# Side-chain substitutions in a minibinder against a plant glutaredoxin domain

An apolar surface bordered by polar loops poses a chemical problem: a binder must cover the hydrophobic side chains without leaving nearby polar groups cut off from both water and bonding partners. The site considered here belonged to a glutaredoxin domain-containing protein from Pentapetalae, and the binder was a helical protein of 81 residues.

Target sequence: MAAVTSLVAENPVVIFSRNNNCPMTHTVNSLITGFGANPVLYYLDRMPNRQQIESALAQLGRQQNQPAVFIGQQFIGGPTEREIETQREATGKRRELQKKSA

Starting binder: MSDRAKAMAKVVKMADDSAKVLPDTGMEHPLFQKFDAFMGKVKERIKRMLKEGYSLDEINAEIDRKQAEAMAKFTRLAAQQ

In silico complex, binder last:
Amino acid sequence: MAAVTSLVAENPVVIFSRNNNCPMTHTVNSLITGFGANPVLYYLDRMPNRQQIESALAQLGRQQNQPAVFIGQQFIGGPTEREIETQREATGKRRELQKKSA
Amino acid sequence: MSDRAKAMAKVVKMADDSAKVLPDTGMEHPLFQKFDAFMGKVKERIKRMLKEGYSLDEINAEIDRKQAEAMAKFTRLAAQQ
Repeated sequence: MAAVTSLVAENPVVIFSRNNNCPMTHTVNSLITGFGANPVLYYLDRMPNRQQIESALAQLGRQQNQPAVFIGQQFIGGPTEREIETQREATGKRRELQKKSA
Repeated sequence: MSDRAKAMAKVVKMADDSAKVLPDTGMEHPLFQKFDAFMGKVKERIKRMLKEGYSLDEINAEIDRKQAEAMAKFTRLAAQQ
């Protein structure tokens, strides 16, 4: 947690991306620059403390396959209560999802 | 957080919420290409509204409308998989 706190304190907008091939990172970066902001990108696969940072991001609820975005030091897009519950019940929920109610 | 930063956070949350309903796939998947194209249009719309002097209240309302549109579209497309 301390590593993430330090990095996000230095810049108004911070993005942590797993690598430079993450398409969601490009999309998010583009949206942020559309507001005139200048995000700082950290590529986790190039950082010596990658596992410490990924552990901290996981505690906030970010999965490793998506970028983690901080705006004003606030984590954006963490999992909802529903998503956390779905992850624990993934085996049972697969059959319910196939019903596909609107 | 400033009002502009709050609007920016809403757009980032829109993208994140929309991506959660898509299959966990790479850049080549057709659904991701539709997602990226949609978000590109949102970006260009917001840039134009900022340039034309729309209020942040008006921009926030447009973001809310685009989020509902995105969720309906991508939930439907993902269900067709």

All structures were computed, and every statement about binding came from a prediction of the interface rather than a measurement. Each step was made on the running best and compared with it.

## Binder helix 2 and the target helix

Step 1 introduced F35N, replacing a binder phenylalanine that lay against target Met24 and Thr27. The variant ranked about level with the starting design and was not kept. Asn35 only grazed Met24, and contacts elsewhere were both gained and lost, suggesting that this ring was dispensable.

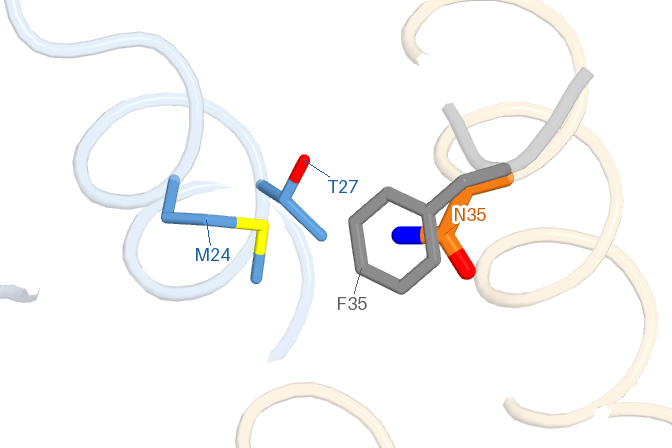
Binder substitution F35N near target Met24 and Thr27, with the old side chain gray, the new one orange and target residues blue. Each close-up shows one of several predicted models, with close polar atoms joined by dashes; the text follows the consensus of the predictions, so the two can differ.

In step 2, K43S replaced a lysine that hydrogen-bonded to target Ser30 and touched Gly34. The substitution was predicted to improve binding and gave the new running best. Ser43 made only marginal contact with target Leu31 and Phe35, but binder Lys47 gained a hydrogen bond to the target Gly34 backbone and contact with Phe35, while binder Lys13 reached target Ile76. The benefit may have come from this resettling rather than from serine itself.

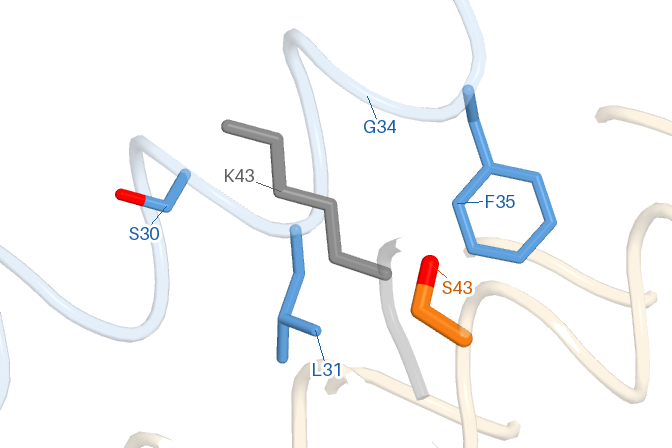
K43S beside target Ser30, Leu31, Gly34 and Phe35.

Step 3, D36A, exchanged an aspartate that hydrogen-bonded to target Thr27. The calculation showed no clear preference, and aspartate stayed. Ala36 met target Pro23 in a shifted pose, where new hydrogen bonds between binder Asp16 and target Gln63 may have offset the lost contacts.

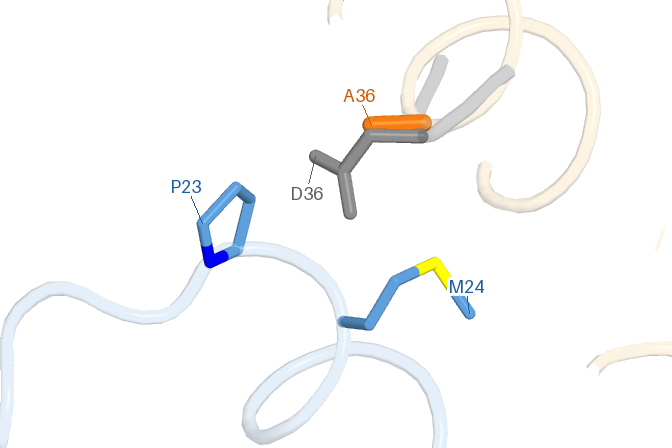
D36A near target Pro23 and Met24, with the earlier binder superposed on the new pose.

## Target loops and the ends of the target helix

Step 4 tested K13S, at a lysine that rested on target Ile76 and hydrogen-bonded to the Gly78 backbone. The variant underperformed in silico and was set aside. Ser13 only brushed target Ile76 and Glu81, and was probably too short to reproduce the lysine's interactions.

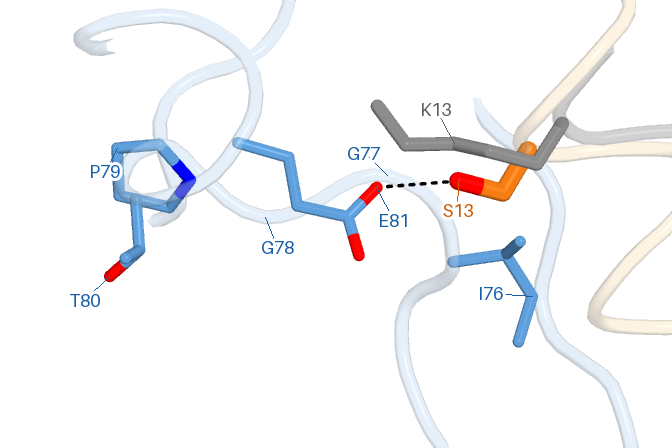
K13S beside the target segment from Ile76 to Glu81.

In step 5, G26W replaced a binder loop glycine in faint contact with target Pro23. It ranked lower, so glycine remained. Trp26 lay against target Met24 and binder Ala9 regained target Ile76, so the contacts did not explain the result. The loop may have needed the backbone freedom of glycine.

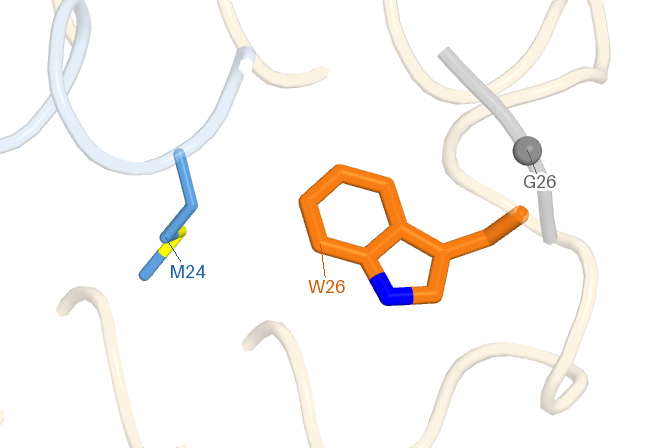
G26W near target Met24, with the earlier binder superposed on the new pose.

Step 6 made I46W, at an isoleucine seated against target Phe35. The calculation strongly disfavored it, and it was dropped. Trp46 still met that ring, but the pose shifted and binder Lys47 lost its own contact with it. The indole was probably too bulky for this space.

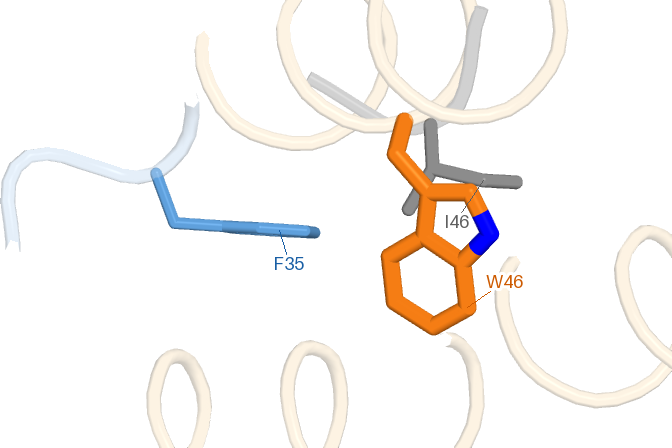
I46W next to target Phe35.

Step 7, K13L, again replaced the lysine that engaged target Ile76 and the Gly78 backbone. It was predicted to impair binding and was not retained. Leu13 merely skimmed target Ile76, Gly77 and Arg82. Together with the serine result, this suggested that the site suited a long, flexible side chain with a polar tip.

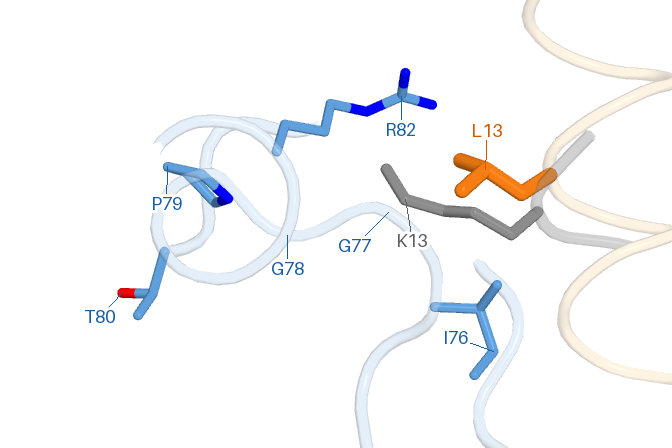
K13L beside target Ile76 to Thr80 and Arg82.

## Binder helix 1 and its surroundings

Step 8 combined M8K+K13D+F32I+I46V. Binder Met8 had nestled among target Ile32, Phe35, Ala37 and Ile71. Binder Lys13 had engaged target Ile76 and Gly78, while binder Phe32 and Ile46 had touched target Pro23 and Phe35, respectively. The combination ranked far lower and was discarded. The binder could not be placed reliably, leaving no contacts to interpret. A charge in the apolar site of Met8 was a plausible cause, but no substitution was isolated.

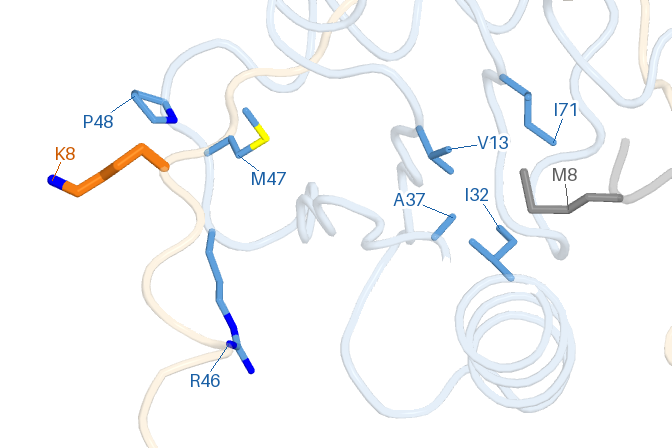
M8K near target Val13, Ile32, Ala37 and Ile71, with the variant superposed on the earlier pose.

Step 9 comprised A7G+M8R+D16E+M27K. In the binder, Ala7 had lacked a steady partner, Met8 had filled its apolar site, Asp16 had grazed target Gln66 and Gly77, and Met27 had touched target Pro23. This variant underperformed severely in silico and was also dropped. Its binding geometry was uncertain. A charge at position 8 was again suspect, although glycine in the helix or the other substitutions could have contributed.

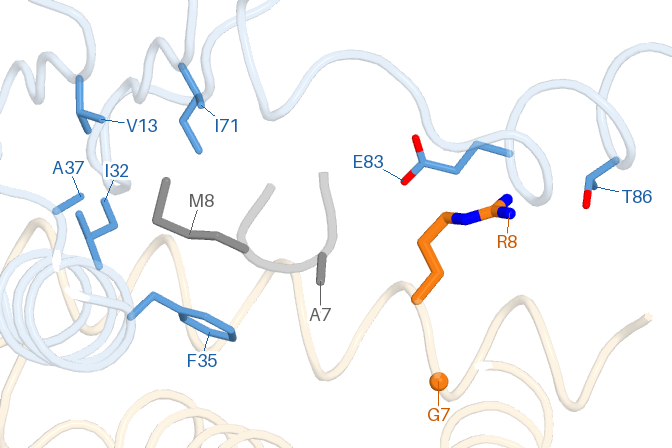
M8R and A7G near target Ile32, Phe35, Ala37 and Ile71, with the variant superposed on the earlier pose.

In step 10, D16L alone replaced the aspartate that grazed target Gln66 and Gly77. The calculation favored the variant, which became the running best. Leu16 fitted against target Val28, Gln66 and Pro67, and its backbone hydrogen-bonded to Gln66. Leucine probably extended the apolar face of helix 1 into a space where a carboxylate was costly to bury.

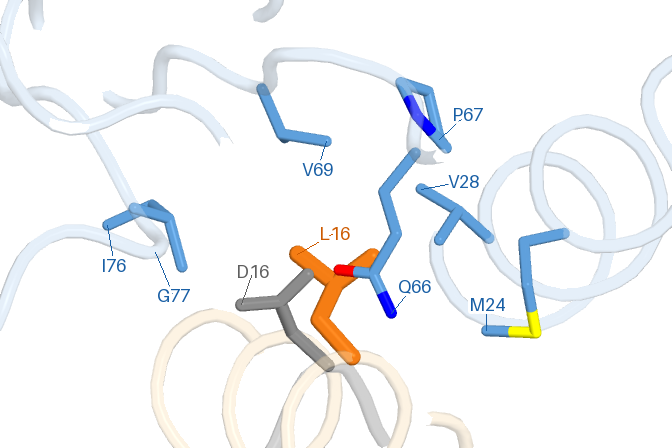
D16L among target Val28, Gln66, Pro67 and Gly77.

Step 11, D17E, lengthened an acidic residue with no stable target contact. Predicted binding was essentially unchanged, and aspartate was kept. Glu17 found no lasting partner either, which probably explained the indifference.

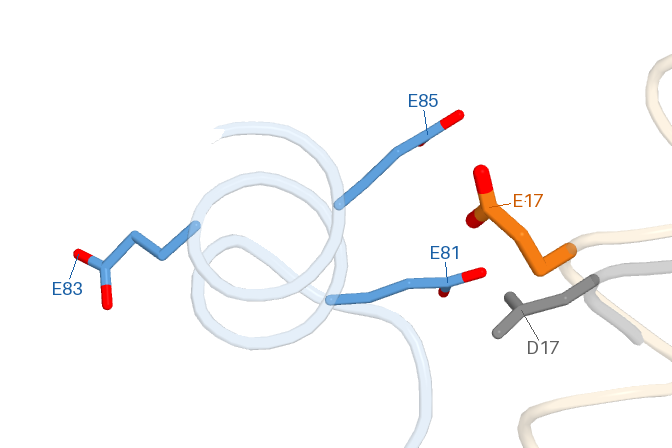
D17E with target Glu81, Glu83 and Glu85.

Step 12 introduced A9G+V12E+M27L+L50V. Binder Ala9 had brushed target Ile71 and Ile76, and binder Val12 had sat among target Val28, Ile32, Val69 and Ile76. Binder Met27 had touched target Asn21 and Pro23, and binder Leu50 target Phe35. The set was predicted to impair binding greatly and was rejected.

Glu12 hydrogen-bonded to the target Ile32 backbone but lay among apolar Val28, Leu31 and Ile32. Binder Gly9 remained marginal, Leu27 met target Pro23 and His26, and Val50 had no steady partner, while binder Val11 lost target Leu31. Burial of the glutamate was a likely penalty, though it could not be separated from the other changes.

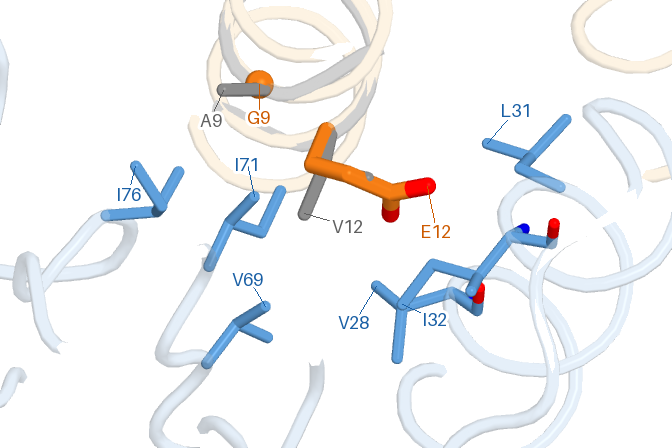
V12E and A9G near target Val28, Leu31, Ile32, Val69, Ile71 and Ile76.

## The surface around target Leu31 and Phe35

In step 13, M39L replaced a methionine spanning target Thr27 and Leu31. The variant performed comparably in silico and was not adopted. Leu39 touched both residues more lightly, perhaps compensated by a new contact between binder Phe32 and target Met24.

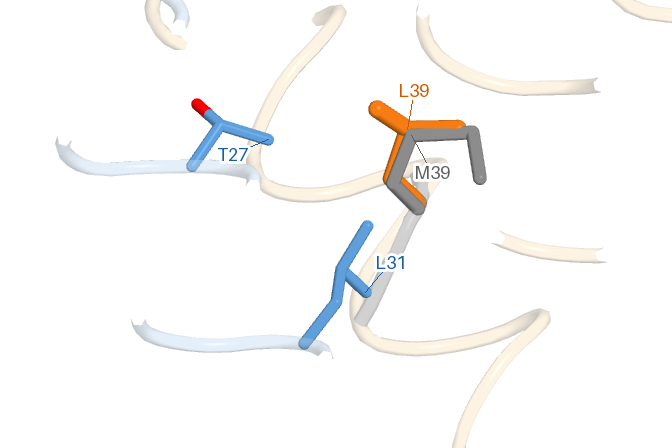
M39L opposite target Thr27 and Leu31.

Step 14 tested R4V, at an arginine that hydrogen-bonded to the backbone of target Phe35. The ranking hardly moved, and arginine stayed. Val4 only skirted that residue, suggesting that the hydrogen bond added little, as is common where water competes.

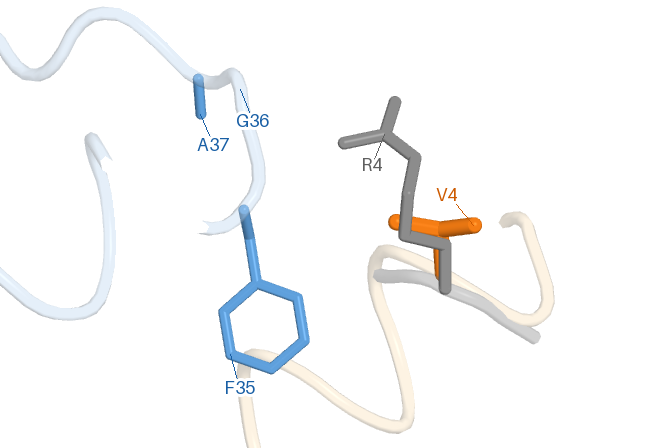
R4V near target Phe35, Gly36 and Ala37.

Step 15 combined T25I+K41N+S43K+M71I. Binder Thr25 had lightly touched target Pro23, binder Ser43 had grazed target Leu31 and Phe35, and binder Lys41 and Met71 had lacked steady target contacts. The variant outperformed the running best in silico and replaced it.

The restored Lys43 now lay along target Leu31, Gly34 and Phe35 instead of bonding to Ser30, while the other three positions gained no contacts. Binder Phe32 reached target Met24, and binder Lys13 lost its bond to target Gly78, which was apparently not essential. No single substitution could be credited, but comparison with step 2 suggested that the value of lysine at position 43 depended on its surroundings.

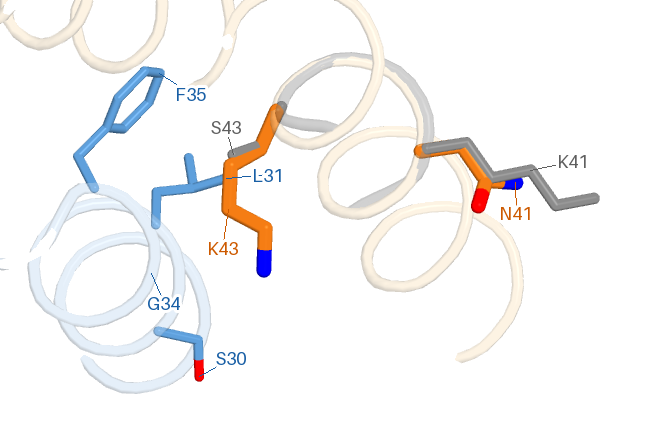
S43K and K41N with target Ser30, Leu31, Gly34 and Phe35.

Step 16 comprised R4I+V11L+M27L+K43M. Binder Arg4 had bonded to the target Phe35 backbone, and binder Met27 had touched target Asn21 and Pro23. Binder Val11 and Lys43 had both covered target Leu31 and Phe35, with the lysine also meeting Gly34. The calculation neither favored nor disfavored the set, and it was not carried forward. Leu11 and Met43 kept their predecessors' partners, Ile4 brushed target Phe35, and Leu27 moved to target His26. The similar fit of Met43 suggested that lysine had acted here mainly through its aliphatic stem.

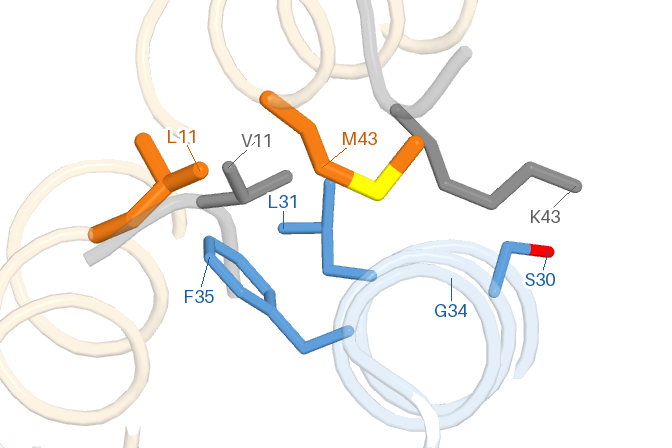
K43M and V11L around target Ser30, Leu31, Gly34 and Phe35.

In step 17, K43R alone replaced the lysine lying along target Leu31, Gly34 and Phe35. It ranked about the same, so lysine remained. Arg43 preserved those contacts and hydrogen-bonded to the target Ser30 backbone, while binder Leu50 lost target Phe35. The gain and loss may have cancelled.

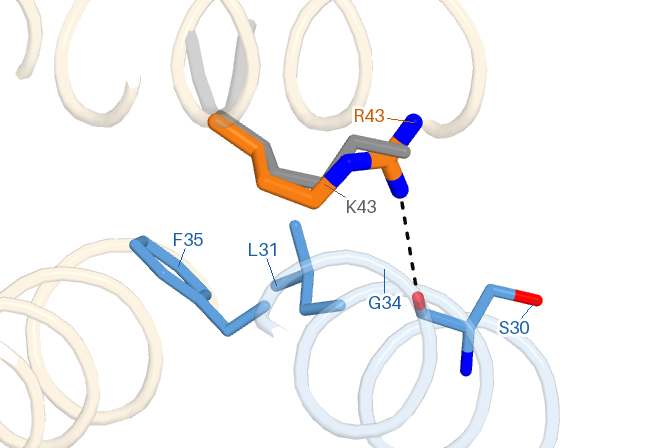
K43R beside target Ser30, Leu31, Gly34 and Phe35.

Step 18, V12I, enlarged a valine in contact with target Val28, Ile32 and Val69. No appreciable change in binding was predicted, and valine was retained. Ile12 additionally reached target Leu31 and Ile76, but binder Leu50 lost target Phe35. The site appeared to tolerate the extra carbon without rewarding it.

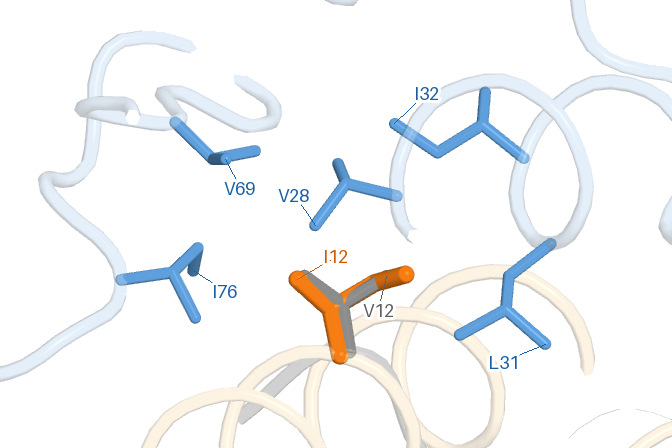
V12I among target Val28, Leu31, Ile32, Val69 and Ile76.

## The interface as a whole

The best design overall was that of step 15, which ranked far higher than the start. It differed by D16L+T25I+K41N+M71I, position 43 having returned to lysine.

Final binder: MSDRAKAMAKVVKMALDSAKVLPDIGMEHPLFQKFDAFMGNVKERIKRMLKEGYSLDEINAEIDRKQAEAIAKFTRLAAQQ

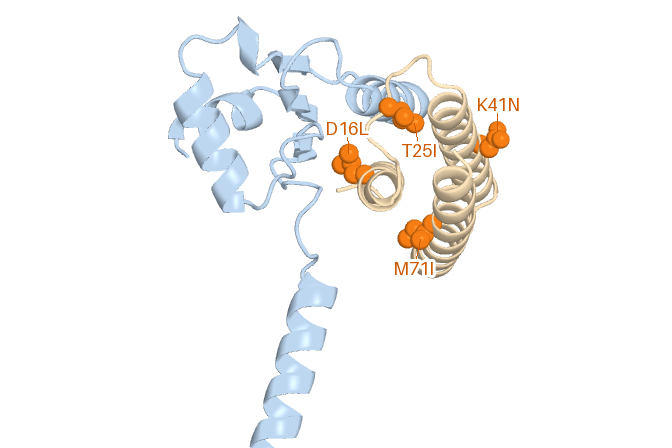
The final complex, with the target pale blue, the binder pale orange and side chains that differ from the start as orange spheres.

The predictions favored an apolar face on binder helix 1, with Met8, Val11, Val12 and Leu16 covering target Val28, Leu31, Ile32, Phe35, Pro67, Val69 and Ile71. Leucine at position 16 was the only retained substitution favored on its own. Alongside this face, binder Lys13 suited the target Ile76 loop better than serine or leucine did.

On helix 2, the favored arrangement surrounded target Phe35 with binder Ile46, Leu50 and the long side chains of Lys43 and Lys47, while binder Phe32 covered target Pro23 and Met24. Position 43 accepted several chemistries depending on context, and binder positions 4, 17, 35, 36 and 39 tolerated the replacements tried. The calculations argued against tryptophan at binder positions 26 and 46 and, less certainly because the evidence came from combined substitutions, against charged residues at positions 8 and 12.